User: The target is the Mog1p/PsbP-like protein from Nematocida.

Target sequence: MFLYDNSIDIKIPREHRDISQLIAAQNYQYMFAGGTDQDEFLIVDLMQPIPDVDLHIEDILGMNDVDGATVVSIQYTSTEFKRGIDTFLGKYRSSVRPVEVKKQPGMLDWMIAKVDGYISRNDGKVRLMHIYIGVTKYALSDIVLSLFKEGDVSAEKEAEIHEMMSTVKVLNSDIFITQ

Starting minibinder: MELTPEEREAQRRAIREHVLWAYDFLLKRELYDAENGIGVENPEERKRELLSEEFRRESIERLMDFFLELADEQ

The predicted pose of the binder on its target:
């Protein structure tokens, strides 16, 4: 799917519906709802580039008041992510070993964190959420994808999420040059 | 196969819970951005809009209409 006036290509899962305008989302942000009977949301953000990606991850988890956050896995394509990942794992007291992987030729560098955690609703109900956070490094922006899913995540669904988060492409950089 | 009246009522309750969570989830994000001046020209005006009862009611109504229509298509 081409986002931001055809400037960024993201392989949004086919069941995801753009709900950005239903809640008057800002122009740097897209919001998608997936599924029909379980909570599934994808948020796409264009963020300022930062050296240590742990701040993006912590902001997402903190913003949603995620309780009992458990890091399940981390993959990354460049040693530039290592310091931020190590800081994040230390703060969450995680023994997960991050896995360095080779990016596809021509792709931007990325990392993907999978985190399980609980989100409380206003009615007092608590939901176990599977949270996927993908950060793609572009010189002018950190492109941050966060997917929140309730219920079981099949291997096919997880592969689809990974494909989306590992193949973000910048087609046109003009959207970043306004400053 | 058509849903029984009991099954239809359960479906509507599930959709309402989904919408309420979607609203809360997305509102928290918008409030965070407004509080931190992210992509917002007038943070105080944006916050007042986001916290207004009118915005809440209209947003939930739009989300309910969307998800009910989606469920009927399936």
């Amino acid at each position: 799917m081409f986002l931001y006036d055809n400037s960024i290509d993201i392989k949004i899962p086919r069941e995801h519906r753009d709900i950005s305008q239903l809640i008057a989302a800002q122009n740097y942000q897209y919001m998608f709802a997936g599924g029909t009977d379980q909570d599934e949301f994808l948020i796409v953000d264009l963020m300022q580039p930062i050296p240590d990606v742990d701040l993006h991850i912590e902001d997402i988890l903190g913003m949603n008041d995620v309780d009992g956050a458990t890091v399940v896995s981390i993959q990354y394509t460049s040693t530039e992510f290592k310091r931020g990942i190590d800081t994040f794992l230390g703060k969450y007291r995680s023994s997960v070993r991050p896995v360095e992987v080779k990016k596809q030729p021509g792709m931007l560098d990325w990392m993907i964190a999978k985190v399980d955690g609980y989100i409380s609703r206003n009615d007092g109900k608590v939901r176990l959420m599977h949270i996927y956070i993908g950060v793609t490094k572009y010189a002018l922006s950190d492109i941050v994808l966060s997917l929140f899913k309730e219920g079981d995540v099949s291997a096919e669904k997880e592969a689809e999420i990974h494909e989306m988060m590992s193949t973000v492409k910048v087609l046109n950089s003009d959207i970043f040059i306004t400053q | 196969m058509e849903l029984t009246p009991e099954e239809r009522e359960a479906q509507r309750r599930a959709i309402r819970e989904h919408v309420l969570w979607a609203y809360d989830f997305l509102l928290k994000r918008e409030l965070y951005d407004a509080e931190n001046g992210i992509g917002v020209e007038n943070p105080e005006e944006r916050k007042r809009e986001l916290l207004s009862e009118e915005f809440r009611r209209e947003s939930i109504e739009r989300l309910m209409d969307f998800f009910l229509e989606l469920a009927d298509e399936q």

All structures and outcomes here are computed predictions, not laboratory measurements.

What does Leu63Tyr do in the binder's third helix?

Model: It scores below the starting design. Leu63 rests against the target's Leu22 and Ile23, whereas tyrosine keeps only Leu22, and binder Lys28 loses its salt bridge to target Asp65. The ring may fit this nonpolar patch poorly.

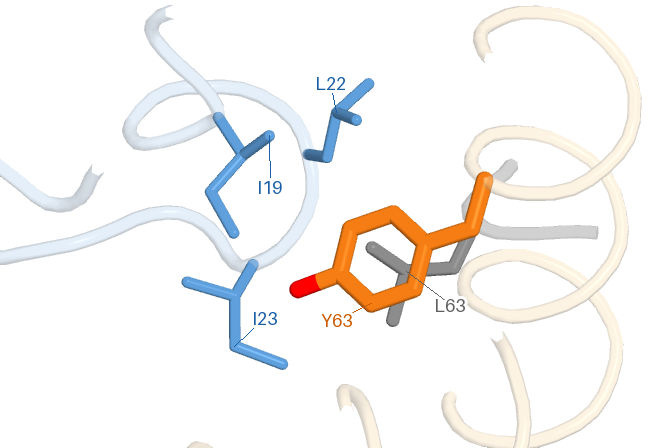
Leu63Tyr near target Ile19, Leu22 and Ile23, with the old side chain gray, the new one orange and target residues blue. Throughout, dashed lines are the polar contacts of just the one model drawn; the text goes by what most predictions agree on, which may be fewer bonds.

User: And Ser59Arg, one turn earlier?

Model: Predicted affinity decreases. Serine only grazes target Leu22. Arginine reaches target Ile23, but binder His18, Ile38 and Arg46 each lose a hydrogen bond, suggesting that the long side chain shifts the binder's seating.

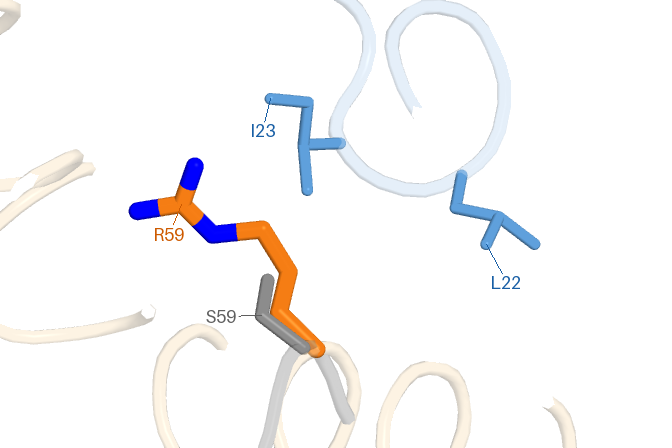
Ser59Arg beside target Leu22 and Ile23.

User: What about Asp24Asn in the first helix?

Model: It ranks level with the start. Both side chains hydrogen-bond to target Asn122, so the charge seems unnecessary.

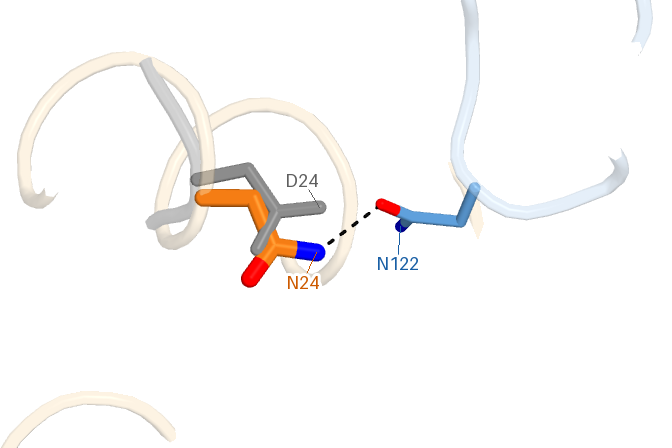
Asp24Asn with target Asn122.

User: And Asp24Leu at the same position?

Model: The prediction is essentially unchanged. Leucine gives up the hydrogen bond and just brushes target Asn122, so that bond apparently contributes little.

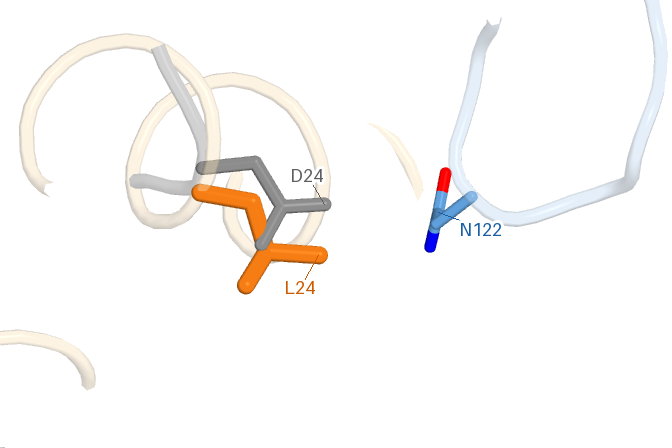
Asp24Leu next to target Asn122.

User: How does Leu26Met fare in the first helix?

Model: It scores about the same, and the start remains the running best. Methionine, similarly sized and nonpolar, covers target Ile23 and Met31 as leucine does.

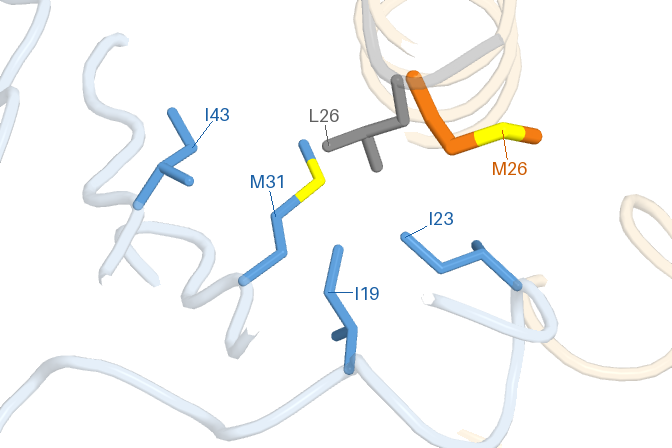
Leu26Met among target Ile19, Ile23, Met31 and Ile43.

User: What happens with Leu63Glu?

Model: This design ranks lower. Its placement on the target is too uncertain to read contacts from. A charge plausibly suits target Leu22 and Ile23 less well than the leucine that lies against them.

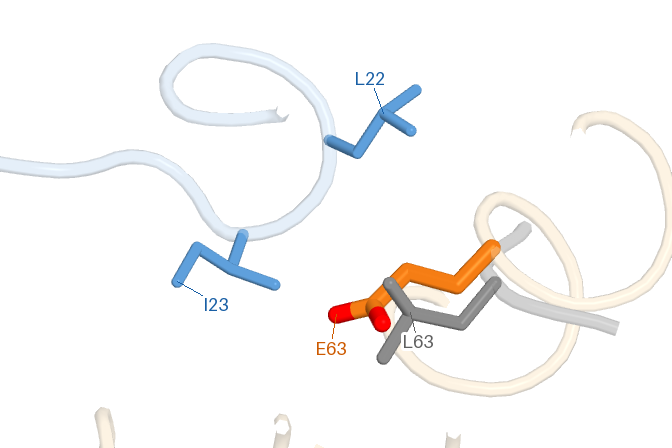
Leu63Glu near target Leu22 and Ile23.

User: What about Arg29Gln with Glu30Ile, in the first helix?

Model: The pair gives a large predicted gain and becomes the running best. Arg29 forms a salt bridge with target Asp45 and contacts target Met63. Glutamine instead lies against target Met31 and Ile43, hydrogen-bonds to target Asn64 and makes a backbone hydrogen bond with the target's own Gln29.

At position 30, a glutamate that hardly meets the target becomes an isoleucine nestled against target Ile23 and Met31. Uncharged side chains probably suit this largely nonpolar surface better, though neither substitution can be credited alone.

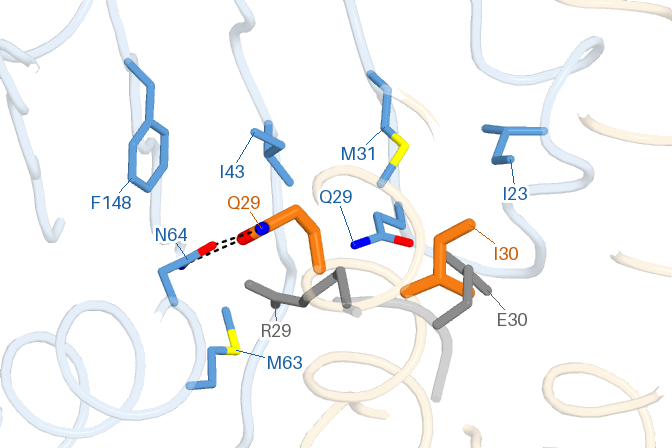
Arg29Gln and Glu30Ile with target Ile23, Gln29, Met31, Ile43, Met63, Asn64 and Phe148.

User: Building on that, what do Gln29Glu and Asn36Asp do in the same helix?

Model: The design is predicted to bind more weakly. Glu29 retains glutamine's hydrogen bonds, but loses target Met31 and puts a negative charge near target Asp45. Asn36 only skims target Met47 and Gln48, while aspartate gains a backbone hydrogen bond with Gln48 but sits near target Asp59. Repulsion is a likely cause, at either position or both.

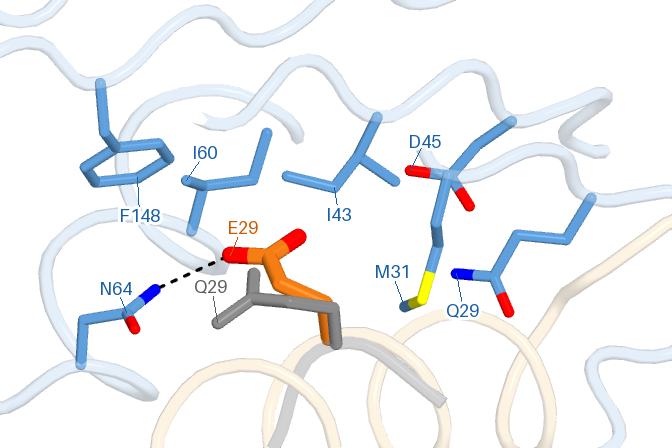
Gln29Glu with target Gln29, Met31, Ile43, Asp45, Ile60, Asn64 and Phe148.

User: How about Phe66Tyr in the third helix?

Model: It ties with the running best. Either ring lies against target Arg17, Ile19 and Leu22, and the hydroxyl brings no evident benefit.

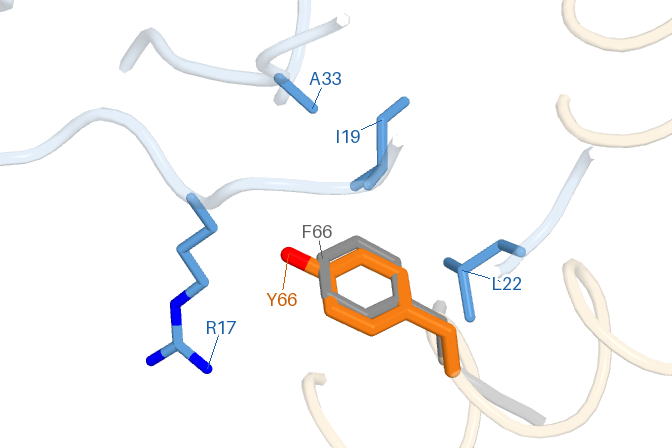
Phe66Tyr with target Arg17, Ile19, Leu22 and Ala33.

User: What does Leu26Val do?

Model: Predicted affinity decreases. In the running best, Leu26 spans target Ile19, Ile23, Met31 and Phe41, while valine reaches only Ile23 and Met31. Since methionine is tolerated in the starting design, this position seems to need a longer nonpolar side chain.

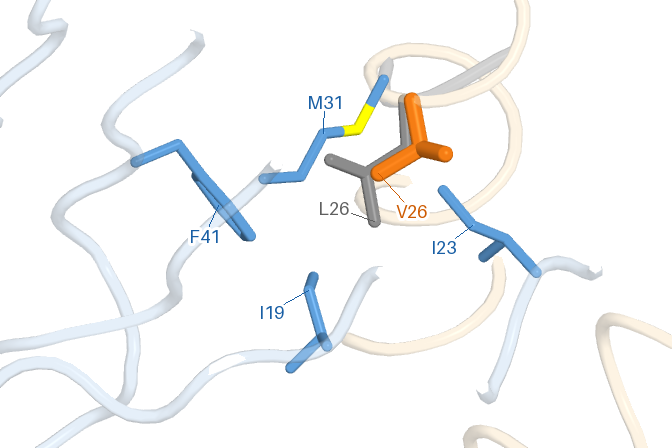
Leu26Val among target Ile19, Ile23, Met31 and Phe41.

User: And Gly37Asp with Ile38Ala, in the loop after the first helix?

Model: Together they score below the running best. Ile38 contacts target Tyr28, Leu46, Met47, Gln48 and Phe176, and its backbone hydrogen-bonds to that of Leu46. Alanine holds none of these steadily. Position 37 goes from scarcely meeting the target to touching its Tyr28. Lost packing may explain the result, but replacing a flexible glycine could also reshape the loop.

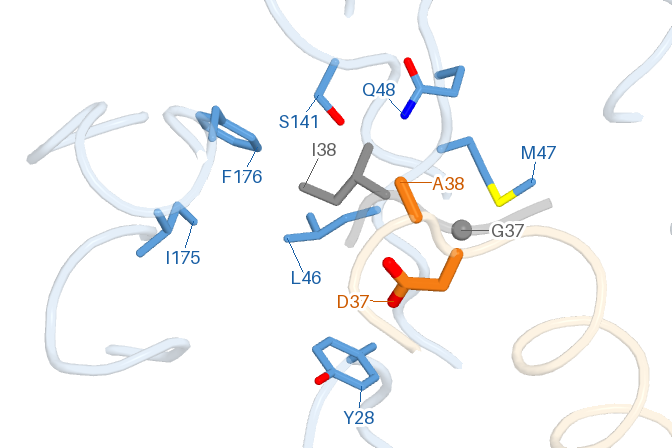
Gly37Asp and Ile38Ala with target Tyr28, Leu46, Met47, Gln48, Ser141, Ile175 and Phe176.

User: What about Leu63Trp?

Model: It ranks far lower. Leu63 now touches only target Leu22, and tryptophan adds Ile19, Ile23 and a hydrogen bond to Leu22's backbone. However, binder Phe25, Gln29 and Tyr32 each lose an interaction. The bulky ring may displace the first helix, so extra local contacts need not help the whole interface.

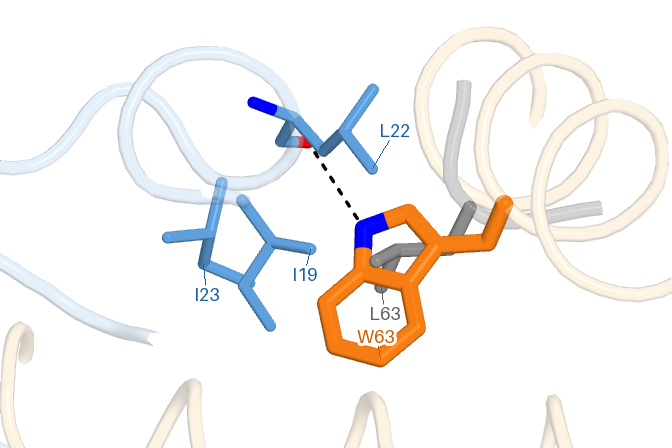
Leu63Trp against target Ile19, Leu22 and Ile23.

User: What does Ala34Val do, late in the first helix?

Model: It scores above the running best and replaces it. Alanine has no consistent contact, whereas valine reaches target Gln26, which binder Ile30 and Asp33 now touch too. The larger side chain seems to help the helix settle against this target loop.

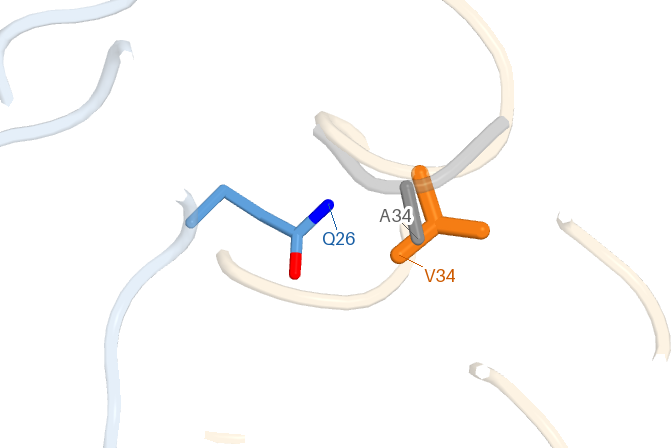
Ala34Val beside target Gln26.

User: And Ile38Tyr in the binder's loop?

Model: Predicted affinity holds steady, so isoleucine stays. Tyrosine drops target Met47 and Gln179 but keeps Tyr28, Leu46, Gln48, Phe176 and the backbone hydrogen bond. There appears to be room for a ring, without any advantage.

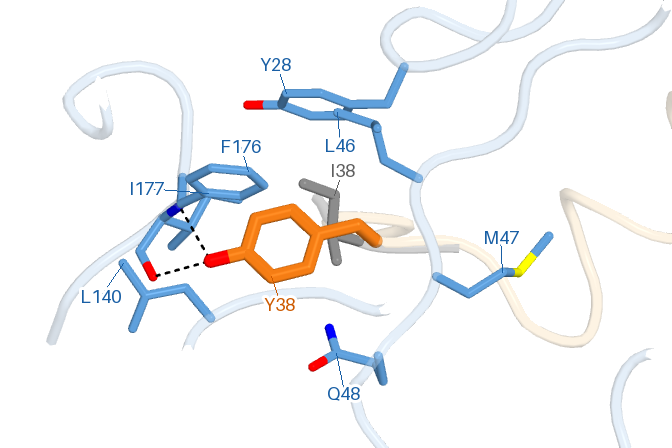
Ile38Tyr with target Tyr28, Leu46, Met47, Gln48, Leu140, Phe176 and Ile177.

User: How does Phe55His fare in the third helix?

Model: This design is predicted to bind more tightly and becomes the running best. Phenylalanine leans on target Ile23 and Ala24, whereas histidine hydrogen-bonds to the backbone of Ile23. Binder Leu26 and Ser59 also gain contact with that residue. A smaller, polar ring probably suits the exposed backbone of this target segment.

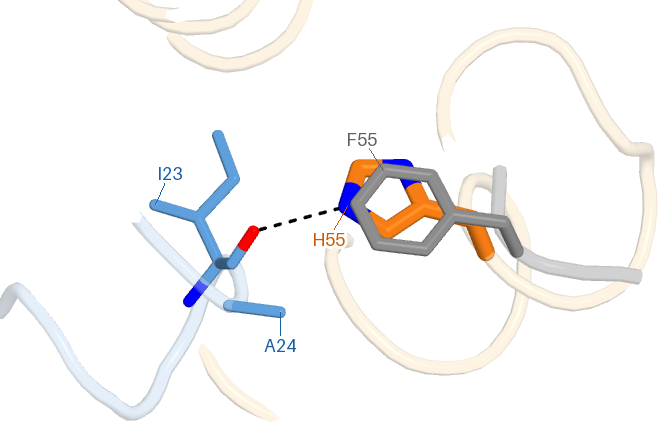
Phe55His beside target Ile23 and Ala24.

User: What about Ile38Leu?

Model: It makes no appreciable difference to the ranking, and isoleucine is kept. Leucine preserves the same contacts and the backbone bond to target Leu46, so the branching pattern seems unimportant.

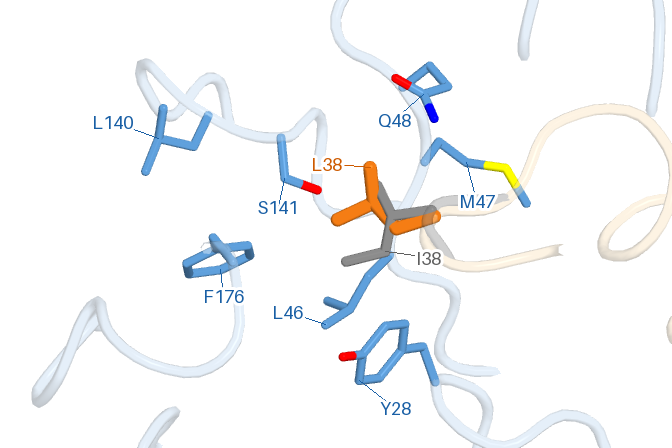
Ile38Leu with target Tyr28, Leu46, Met47, Gln48, Leu140, Ser141 and Phe176.

User: And Glu73Ser, near the binder's C-terminus?

Model: It scores on a par with the running best and is not adopted. Serine loses glutamate's salt bridge to target Arg17, and binder Leu70 loses touch with that arginine too. Such a peripheral ion pair, probably exposed to water, may be worth little.

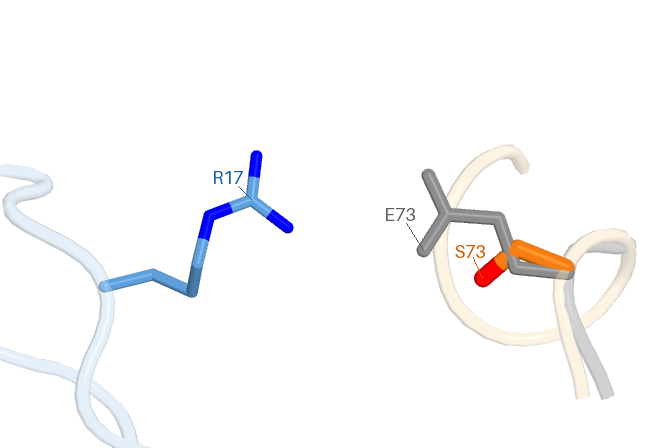
Glu73Ser near target Arg17.

User: What does Asp33Arg do in the first helix?

Model: The result is a large predicted loss. Asp33 contacts target Gln26, Gln29, Met47 and Asp45, despite sharing the last one's charge. Arginine removes that mismatch and hydrogen-bonds to the backbone of target Asn27, but loses Met47. Binder Tyr32, Ile38 and Phe66 also each lose a contact. Crowding is possible, though the contacts don't clearly explain so large a drop.

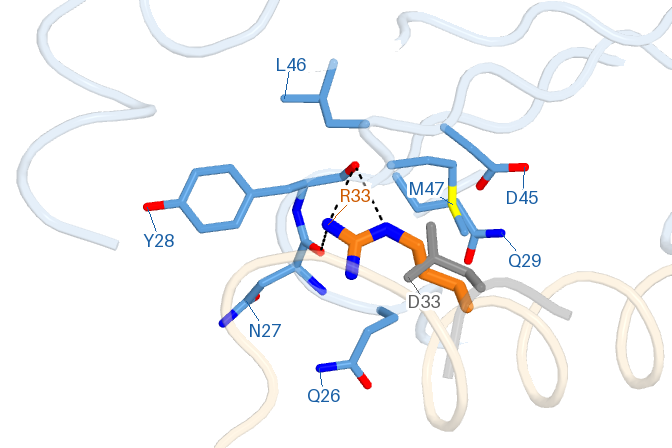
Asp33Arg with target Gln26, Asn27, Tyr28, Gln29, Asp45, Leu46 and Met47.

User: Which design is best overall?

Model: The one combining Arg29Gln, Glu30Ile, Ala34Val and Phe55His. It ranks far higher than the start, and its interface is predicted with confidence.

Final sequence: MELTPEEREAQRRAIREHVLWAYDFLLKQILYDVENGIGVENPEERKRELLSEEHRRESIERLMDFFLELADEQ

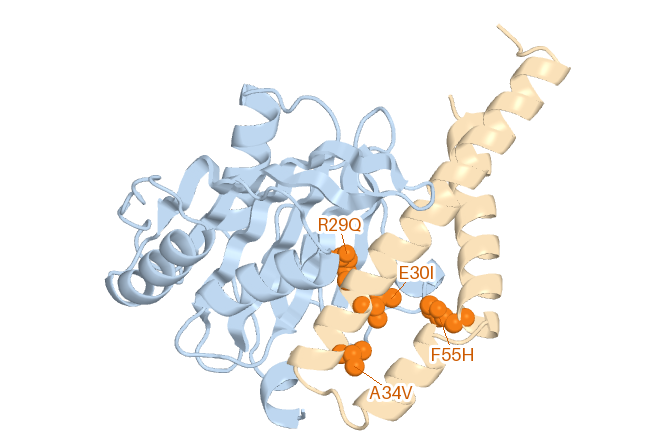
The final complex, with the target pale blue, the binder pale orange and side chains that differ from the start as orange spheres.

User: What does this target want from a binder?

Model: The predictions favor a largely nonpolar first helix face lying across target Ile23, Met31, Phe41 and Ile43. Binder Trp21, Phe25 and Tyr32 supply aromatic packing, though none is varied here. Position 26 suits leucine or methionine, while neutral Gln29 paired with Ile30 brings the largest predicted gain. Valine at 34 extends the interface to target Gln26, and the loop accepts isoleucine, leucine or tyrosine at 38, near target Tyr28 and Phe176.

On the third helix, the predictions favor histidine at 55 for the backbone of target Ile23, leucine at 63 against target Leu22, and either phenylalanine or tyrosine at 66. The polar contacts of binder Asp24 and Glu73 appear dispensable.

They disfavor large rings or glutamate at 63, arginine at 33 or 59, and shortening 26 to valine. Two pairs are also best avoided: new acids at 29 and 36, near the target's aspartates, and aspartate at 37 with alanine at 38.